Side-chain changes in a minibinder for a PRC-barrel protein

The target is a PRC-barrel domain-containing protein from Alphaproteobacteria.

Target sequence: MRSVREVTGYYVHAKDGNIGHLEEFVVDTDAWVIRYVAIDTVNWWPGKQVIISPTALTGVSWGKRTVDVDLTRDQVQGVPEYRPGQMVDRAYEASYHDYYGYPYYWK

Starting binder sequence: QKLLSFDELVKIIGDEDKIEYLLNFLLNYWMERFFGENSYEPDLEDAKKLKKKSKNKKFKEILQKIIDNFEKEIKKLQ

Modelled complex:
């Protein structure tokens, strides 16, 4: 069984390069599921924090301590603005899912 | 619907180890979806034993919801 302490700090690789490391999990407290992972982008896009839907996750390398996402750096930078410490609300979620063409999980 | 980070959840429950356990369980539930090729199954019996032993009512309530969700998902796979 893998732990969140183990995977926290894994490098996150977009199709065209690293975008940071896995920092946090965002949990739905009604359904009790993980809805997003938060990425610290300090080494690529300083001063930003990005959330990634599990829909974009395509693989993990336990030996390399990396997680792959099916996104380019440009796609990540084009996401609707997310501010550290801001609550992820339904309006932001809708904009996020619309941007990537993901279905709404709340329908 | 309220989306909370790990740190925010710790503030609500007041017990970091319990929140870490919950997140580990959620991670292993979605392991295939997050990490692709992991075949971990949730240890529902361990979760049920921990629920029985815990005196934290809020933790027990949350853990029961998680157990119910996992049992529903296992039925779909069968």
């Amino acid at each position: 069984m893998r732990s969140v302490r183990e995977v926290t700090g894994y490098y996150v690789h977009a199709k065209d390069g690293n975008i940071g490391h896995l920092e946090e999990f965002v949990v739905d407290t009604d359904a009790w599921v993980i809805r997003y992972v938060a990425i610290d982008t300090v080494n690529w896009w300083p001063g930003k924090q990005v959330i990634i839907s599990p829909t974009a996750l395509t693989g993990v390398s336990w030996g390399k301590r990396t997680v792959d996402v099916d996104l380019t750096r440009d796609q990540v930078q084009g996401v609707p603005e997310y501010r550290p410490g801001q609550m992820v609300d339904r309006a932001y979620e809708a904009s996020y899912h619309d941007y990537y063409g993901y279905p709404y999980y709340w329908k | 619907q309220k989306l909370l980070s790990f740190d925010e959840l710790v503030k609500i429950i007041g017990d970091e180890d319990k929140i870490e356990y919950l997140l580990n369980f959620l991670l292993n539930y979605w392991m295939e979806r997050f990490f692709g090729e992991n075949s971990y199954e949730p240890d529902l019996e361990d979760a049920k034993k921990l629920k029985k032993k815990s005196k934290n009512k809020k933790f027990k309530e949350i853990l029961q919801k998680i157990i119910d969700n996992f049992e529903k998902e296992i039925k779909k796979l069968q």

Every structure here is predicted, and every effect rests on a computed score for the modelled interface, not on a measurement.

The binder mutant E20K is predicted to diminish binding relative to the starting design. Glu20, in the binder's second helix, lies against target Arg5 and forms a salt bridge with it. Lysine puts a positive charge beside that arginine, and trading attraction for repulsion probably explains the loss.

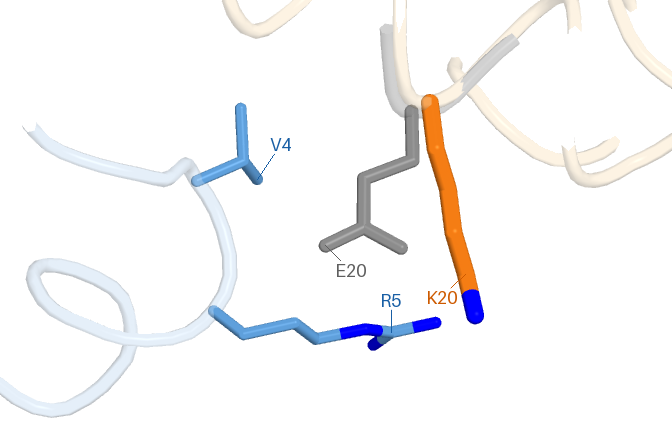
E20K beside target Val4 and Arg5, with the old side chain gray, the new one orange and target residues blue. Only one of the repeated predictions is pictured each time, with dashes for its possible hydrogen bonds; some don't hold up in repeat predictions, and the text doesn't count them.

N24H, one turn along the same helix, is also inferior by the score. Binder Asn24 rests on target Ser3 and hydrogen-bonds to the backbone of target Val4. Histidine gives up both and touches target Met1 instead, suggesting that the ring cannot present a polar group where the small amide does.

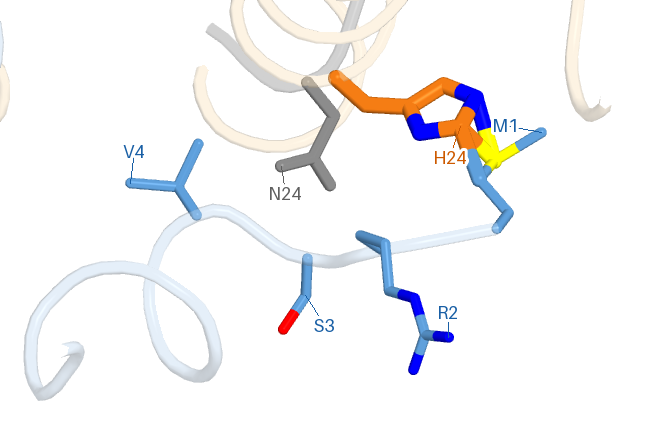
N24H with target Met1, Arg2, Ser3 and Val4.

Y40F, in the third helix, leaves the score essentially unchanged and is not kept. Removing the hydroxyl ends a hydrogen bond to the backbone of target Met1, while the ring stays against that residue. The bond appears to be worth little.

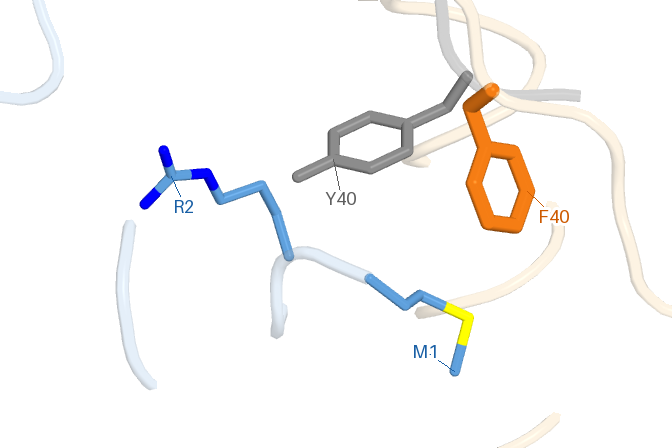
Y40F near target Met1 and Arg2.

F35I is computed to be neutral. Binder Phe35, in a loop, touches target Val60, and isoleucine adds target Leu57 and Gly59. Either hydrophobic side chain seems to serve, and the wider contact brings no gain, so the starting design remains the best so far.

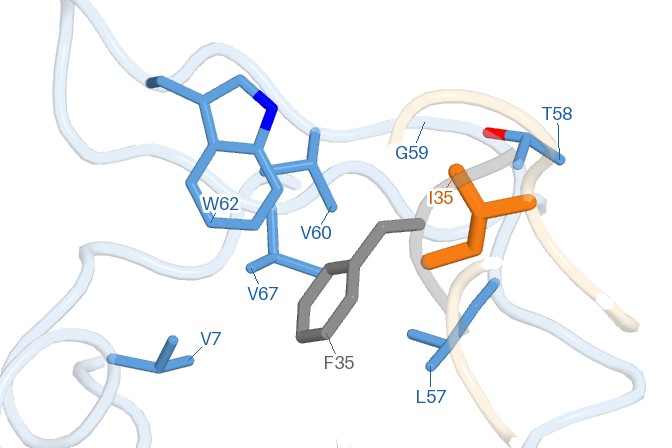
F35I among target residues including Leu57, Gly59 and Val60.

The triple mutant L4Y, L27W, N28K is computed to be unfavorable. At binder position 4, tyrosine preserves the backbone hydrogen bond with target Val27 and the contact with target Thr29. The losses are in the second helix. Binder Leu27 nestles among target Arg2, Ser3, Val4, Val7 and Phe25, whereas tryptophan reaches only Phe25, and binder Lys28 lacks the asparagine's hydrogen bond to the target Arg2 backbone. Either loss could contribute, but the changes are not tested separately.

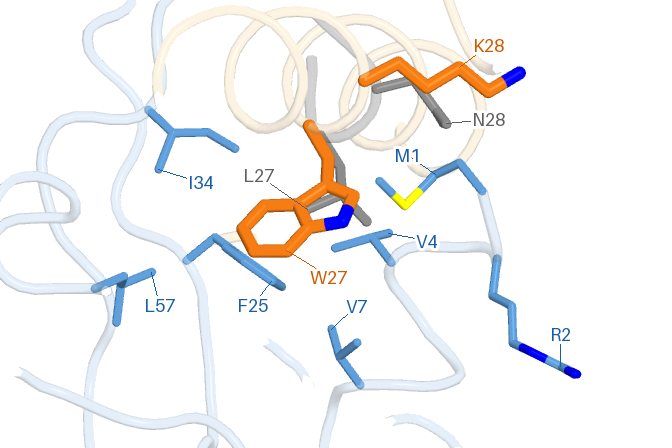
L27W and N28K with target residues including Met1, Arg2, Val4, Val7 and Phe25.

Together, L3N, I19M and N69A have no clear effect on predicted binding, and the set is dropped. Binder Leu3, in the N-terminal loop, lies against target Asp28, Arg35, Val88 and Glu93. Asparagine covers less of this patch but hydrogen-bonds to Glu93 and the Val88 backbone. Binder Met19 gains a contact with target Trp32, while binder Ala69 loses the asparagine's bond to the target Ala31 backbone. Gains and losses may cancel.

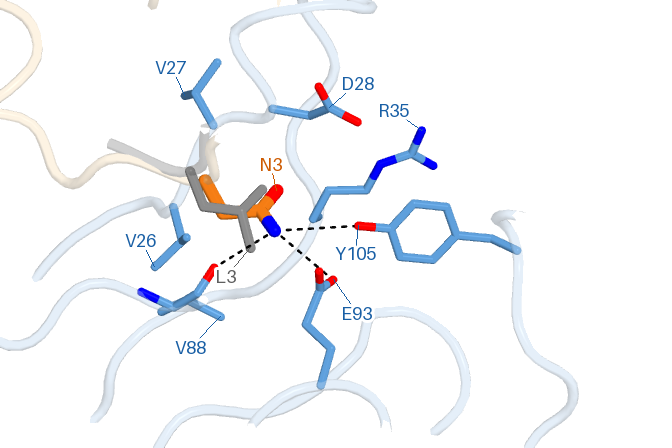
L3N with target residues including Asp28, Arg35, Val88 and Glu93.

The mutant L3Y, R33S, F34Y scores about level with the starting design and is also set aside. Binder Tyr3 extends to target Val26 and Val27 and hydrogen-bonds to target Glu93 and Tyr105. Binder position 33 has no lasting target contact in either form, and position 34 keeps its contact with target Pro54. The new hydrogen bonds bring no net benefit in this combination.

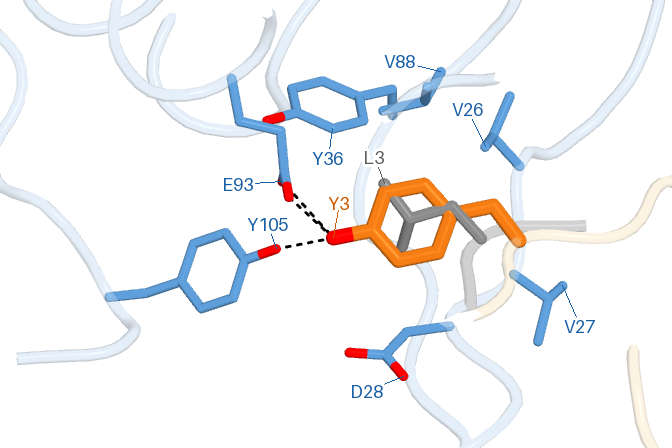
L3Y with target residues including Val26, Val27, Glu93 and Tyr105.

K2V is computed to make no real difference and is not adopted. Binder residue 2 hydrogen-bonds to target Thr29 through its backbone, and valine does so just as lysine does. A main-chain interaction can be largely indifferent to the side chain.

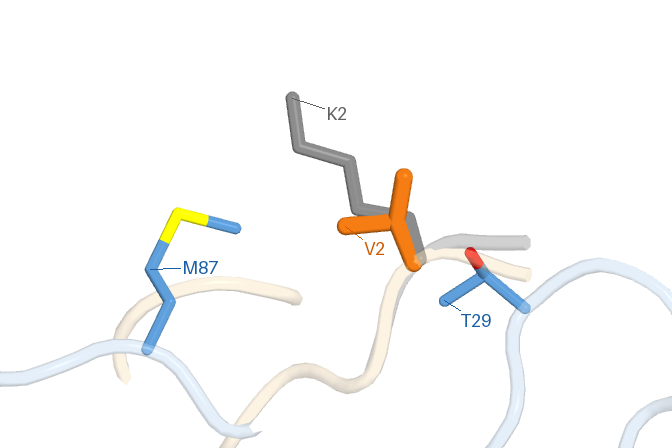
K2V near target Thr29 and Met87.

Predicted binding diminishes with L9F. Leu9, in the binder's first helix, sits against target Val27 and Trp32. Phenylalanine keeps both and adds target Thr29, while binder Gln1 loses a hydrogen bond to target Asp28. The larger ring may disturb the binder's N-terminal segment, though the contacts do not settle the cause.

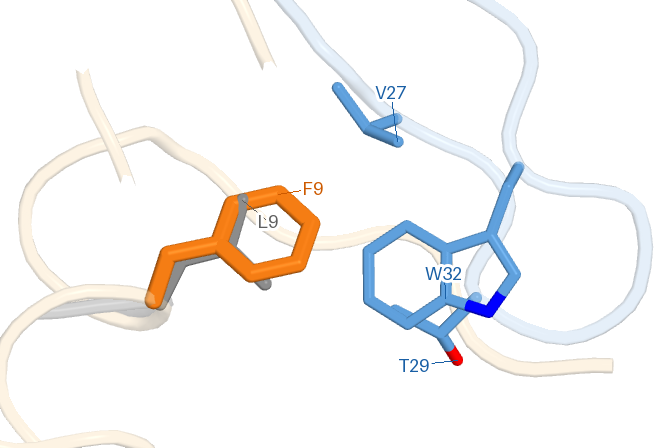
L9F with target Val27, Thr29 and Trp32.

I19M on its own is superior by the score and becomes the best design so far. Ile19, in the binder's second helix, makes no lasting target contact, but the longer, flexible methionine reaches target Trp32, a plausible source of the gain. Elsewhere, binder Asp7 no longer lies near the like-charged target Glu24, and binder Glu16 loses its salt bridge with target Arg5. The same change gives no net gain alongside L3N and N69A, which suggests that those two together offset it.

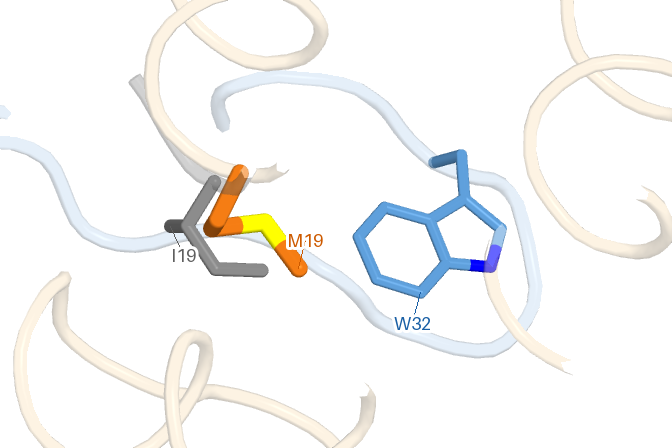
I19M beside target Trp32.

Added to the I19M design, P42E is neutral by the score and is not retained. Neither proline nor glutamate at this position in the third helix holds a contact with the target, and small shifts around target Met1 and Ser3 have no evident consequence.

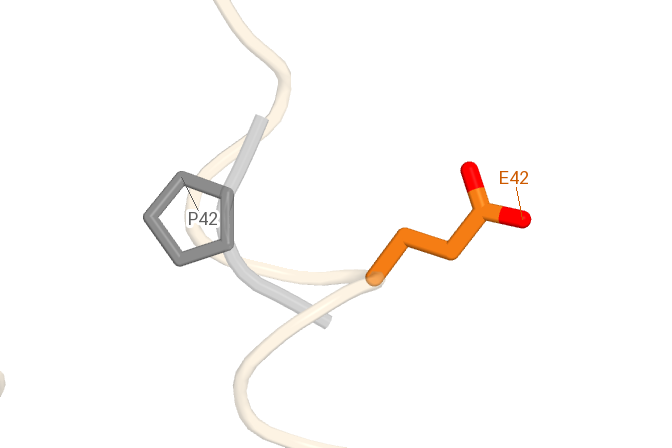
P42E, with the old binder laid onto the new pose and no target residue close enough to draw.

L27T is predicted to diminish binding. In the best design so far, binder Leu27 contacts target Ser3, Val4, Val7 and Phe25, and threonine retains only Phe25. A short side chain bearing a hydroxyl seems poorly suited to this largely hydrophobic site.

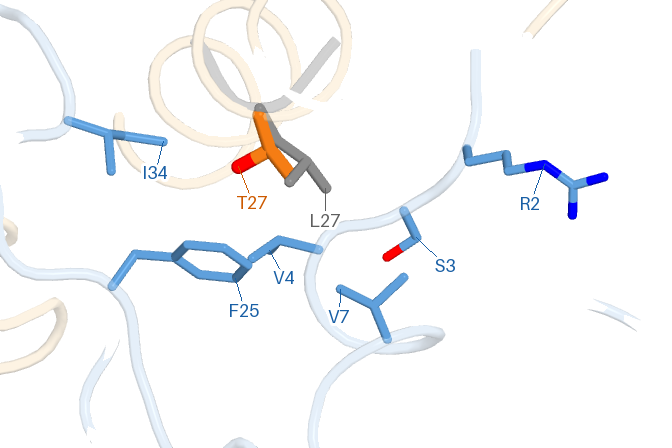
L27T with target residues including Ser3, Val4, Val7 and Phe25.

The combination S5T, L27V, S39D is computed to be favorable, and all three changes join I19M in the best design so far. Binder Thr5 loses the serine's hydrogen bond to target Glu24 but lies against both Glu24 and target Val26. Binder Val27 contacts target Val4, Val7, Phe25 and Ile34. Binder Asp39 has no lasting contact, where serine only grazes target Met1. No single change can be credited. Still, valine is about the size of threonine and holds hydrophobic contacts that threonine loses, suggesting that polarity matters more than shortness at position 27.

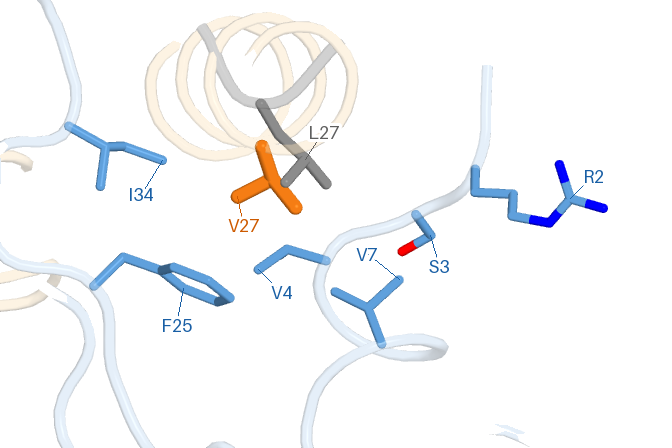
L27V with target residues including Val4, Val7, Phe25 and Ile34.

The mutant L3W, L4V, E20R is far inferior by the score. Binder Trp3 leaves most of the leucine's patch for a site that includes target Glu24, Ala38, Gln49, Ile51 and Tyr82. The backbone hydrogen bonds from binder Lys2 to target Thr29 and from binder residue 4 to target Val27 disappear. Binder Arg20 also replaces the salt bridge to target Arg5 with a like charge, as lysine does. A displaced N-terminal loop and charge repulsion probably both contribute.

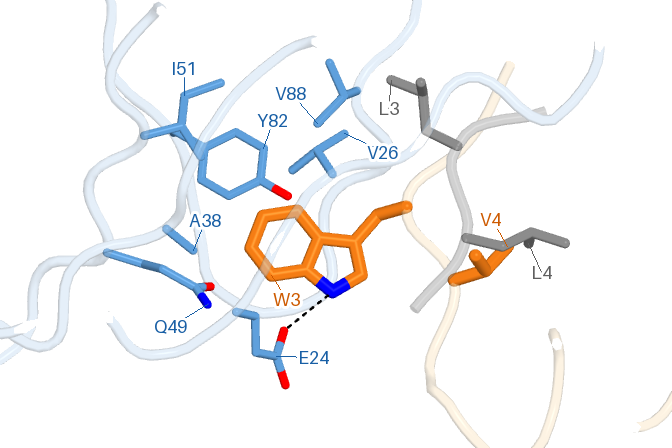
L3W and L4V, with the old binder laid onto the new pose, near target residues including Glu24, Val26, Ile51 and Tyr82.

E16K leaves predicted binding about where it is and is not carried forward. Binder Glu16 pairs with target Arg5 in the starting design, but it has no lasting contact in the best design so far, and neither does lysine. Unlike at position 20, the charge reversal seems to have no partner to repel.

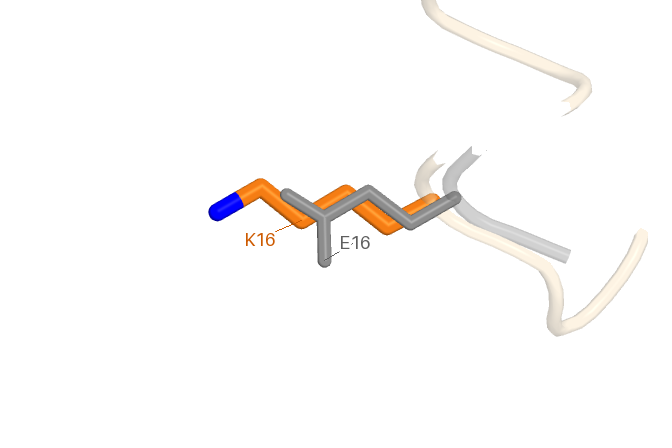
E16K, with no target residue close enough to draw.

N24E is computed to be unfavorable. Glutamate touches target Ser3 and Val4 but loses the asparagine's hydrogen bond to the Val4 backbone, and the binder's contacts with target Met1 and Arg2 thin out. Histidine loses the same bond, which strengthens the inference that the length and geometry of asparagine matter here.

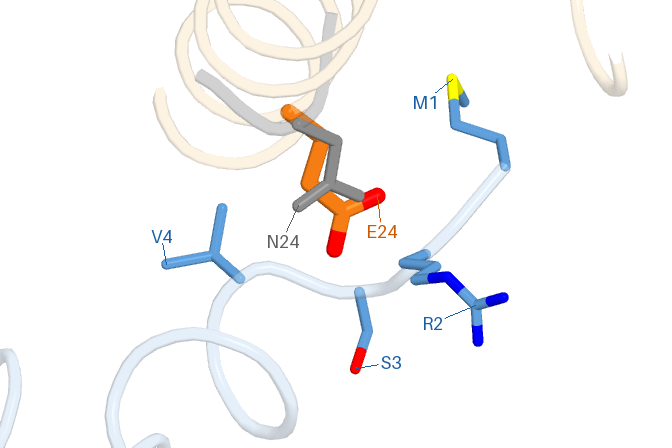
N24E with target Met1, Arg2, Ser3 and Val4.

W30M is predicted to boost binding and is incorporated into the best design so far. Trp30, in the binder's second helix, contacts target Leu22, Phe25, Ile34, Val37, Pro54 and Leu57. Methionine keeps all but Leu22. Meanwhile, binder Met31 exchanges target Val7 for Val67, binder Glu32 gains a hydrogen bond to target Trp62, and binder Glu20 gains contact with target Val4. The slimmer, flexible side chain may let the helix settle more closely against the target.

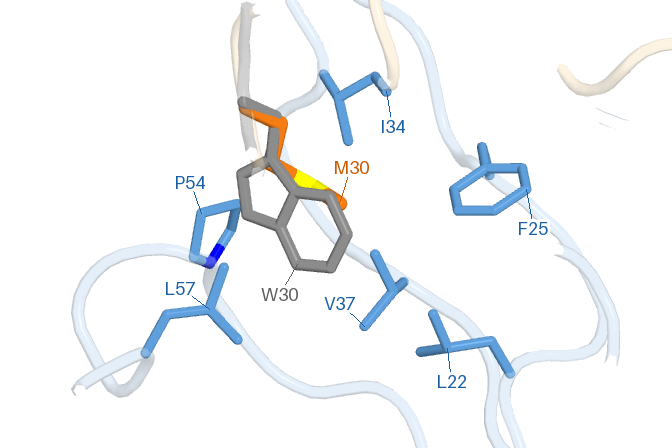
W30M with target Leu22, Phe25, Ile34, Val37, Pro54 and Leu57.

F59Q is computed to be strongly unfavorable. Neither residue at this position in the fourth helix holds a target contact, so direct interactions do not explain the result. Contacts shift elsewhere: binder Phe6 moves onto target Val4 and Phe25, and binder Ile12 leaves target Trp32. Phe59 may support the binder's own core, which polar glutamine could unsettle.

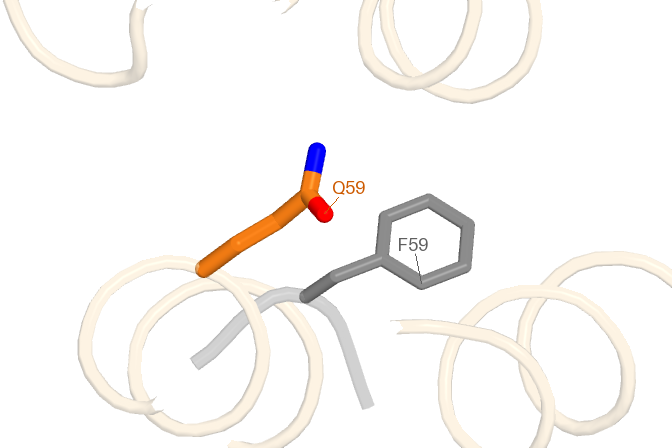
F59Q, with no target residue close enough to draw.

The best design overall carries S5T, I19M, L27V, W30M and S39D. It is far superior to the starting design by the score, and its interface is predicted with confidence.

Final binder sequence: QKLLTFDELVKIIGDEDKMEYLLNFLVNYMMERFFGENDYEPDLEDAKKLKKKSKNKKFKEILQKIIDNFEKEIKKLQ

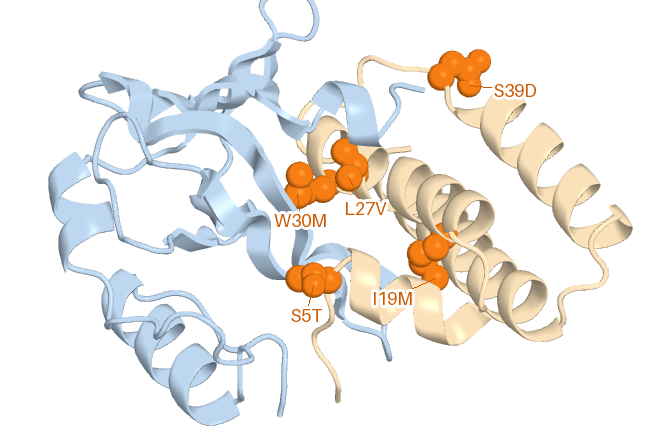
The whole final complex, with the target pale blue, the binder pale orange and side chains that differ from the start as orange spheres.

The predictions favor a binder whose second helix lays hydrophobic side chains of modest size against the target. Valine or leucine suits binder position 27, facing target Val4, Val7 and Phe25, while threonine does not. Methionine is preferred to tryptophan at binder position 30, against target Phe25, Ile34, Val37, Pro54 and Leu57. Binder Leu9, Ile12, Leu26 and Ile62 cover target Trp32. Methionine is also favored at binder position 19, although its own contact with that tryptophan is not evident in the final model.

The favored polar anchors are binder Glu20 opposite target Arg5, and binder Asn24 bonded to the target Val4 backbone. The best design also keeps binder Asn28 bonded to the target Arg2 backbone, and the main chain of binder residues 2 and 4 paired with target Thr29 and Val27. Binder positions 2, 16, 35, 40 and 42 tolerate the changes tried. The predictions argue against a positive charge at binder position 20, histidine or glutamate at 24, phenylalanine at 9 and, less certainly, tryptophan at 3 or 27. They also favor keeping binder Phe59, even though it makes no lasting contact with the target.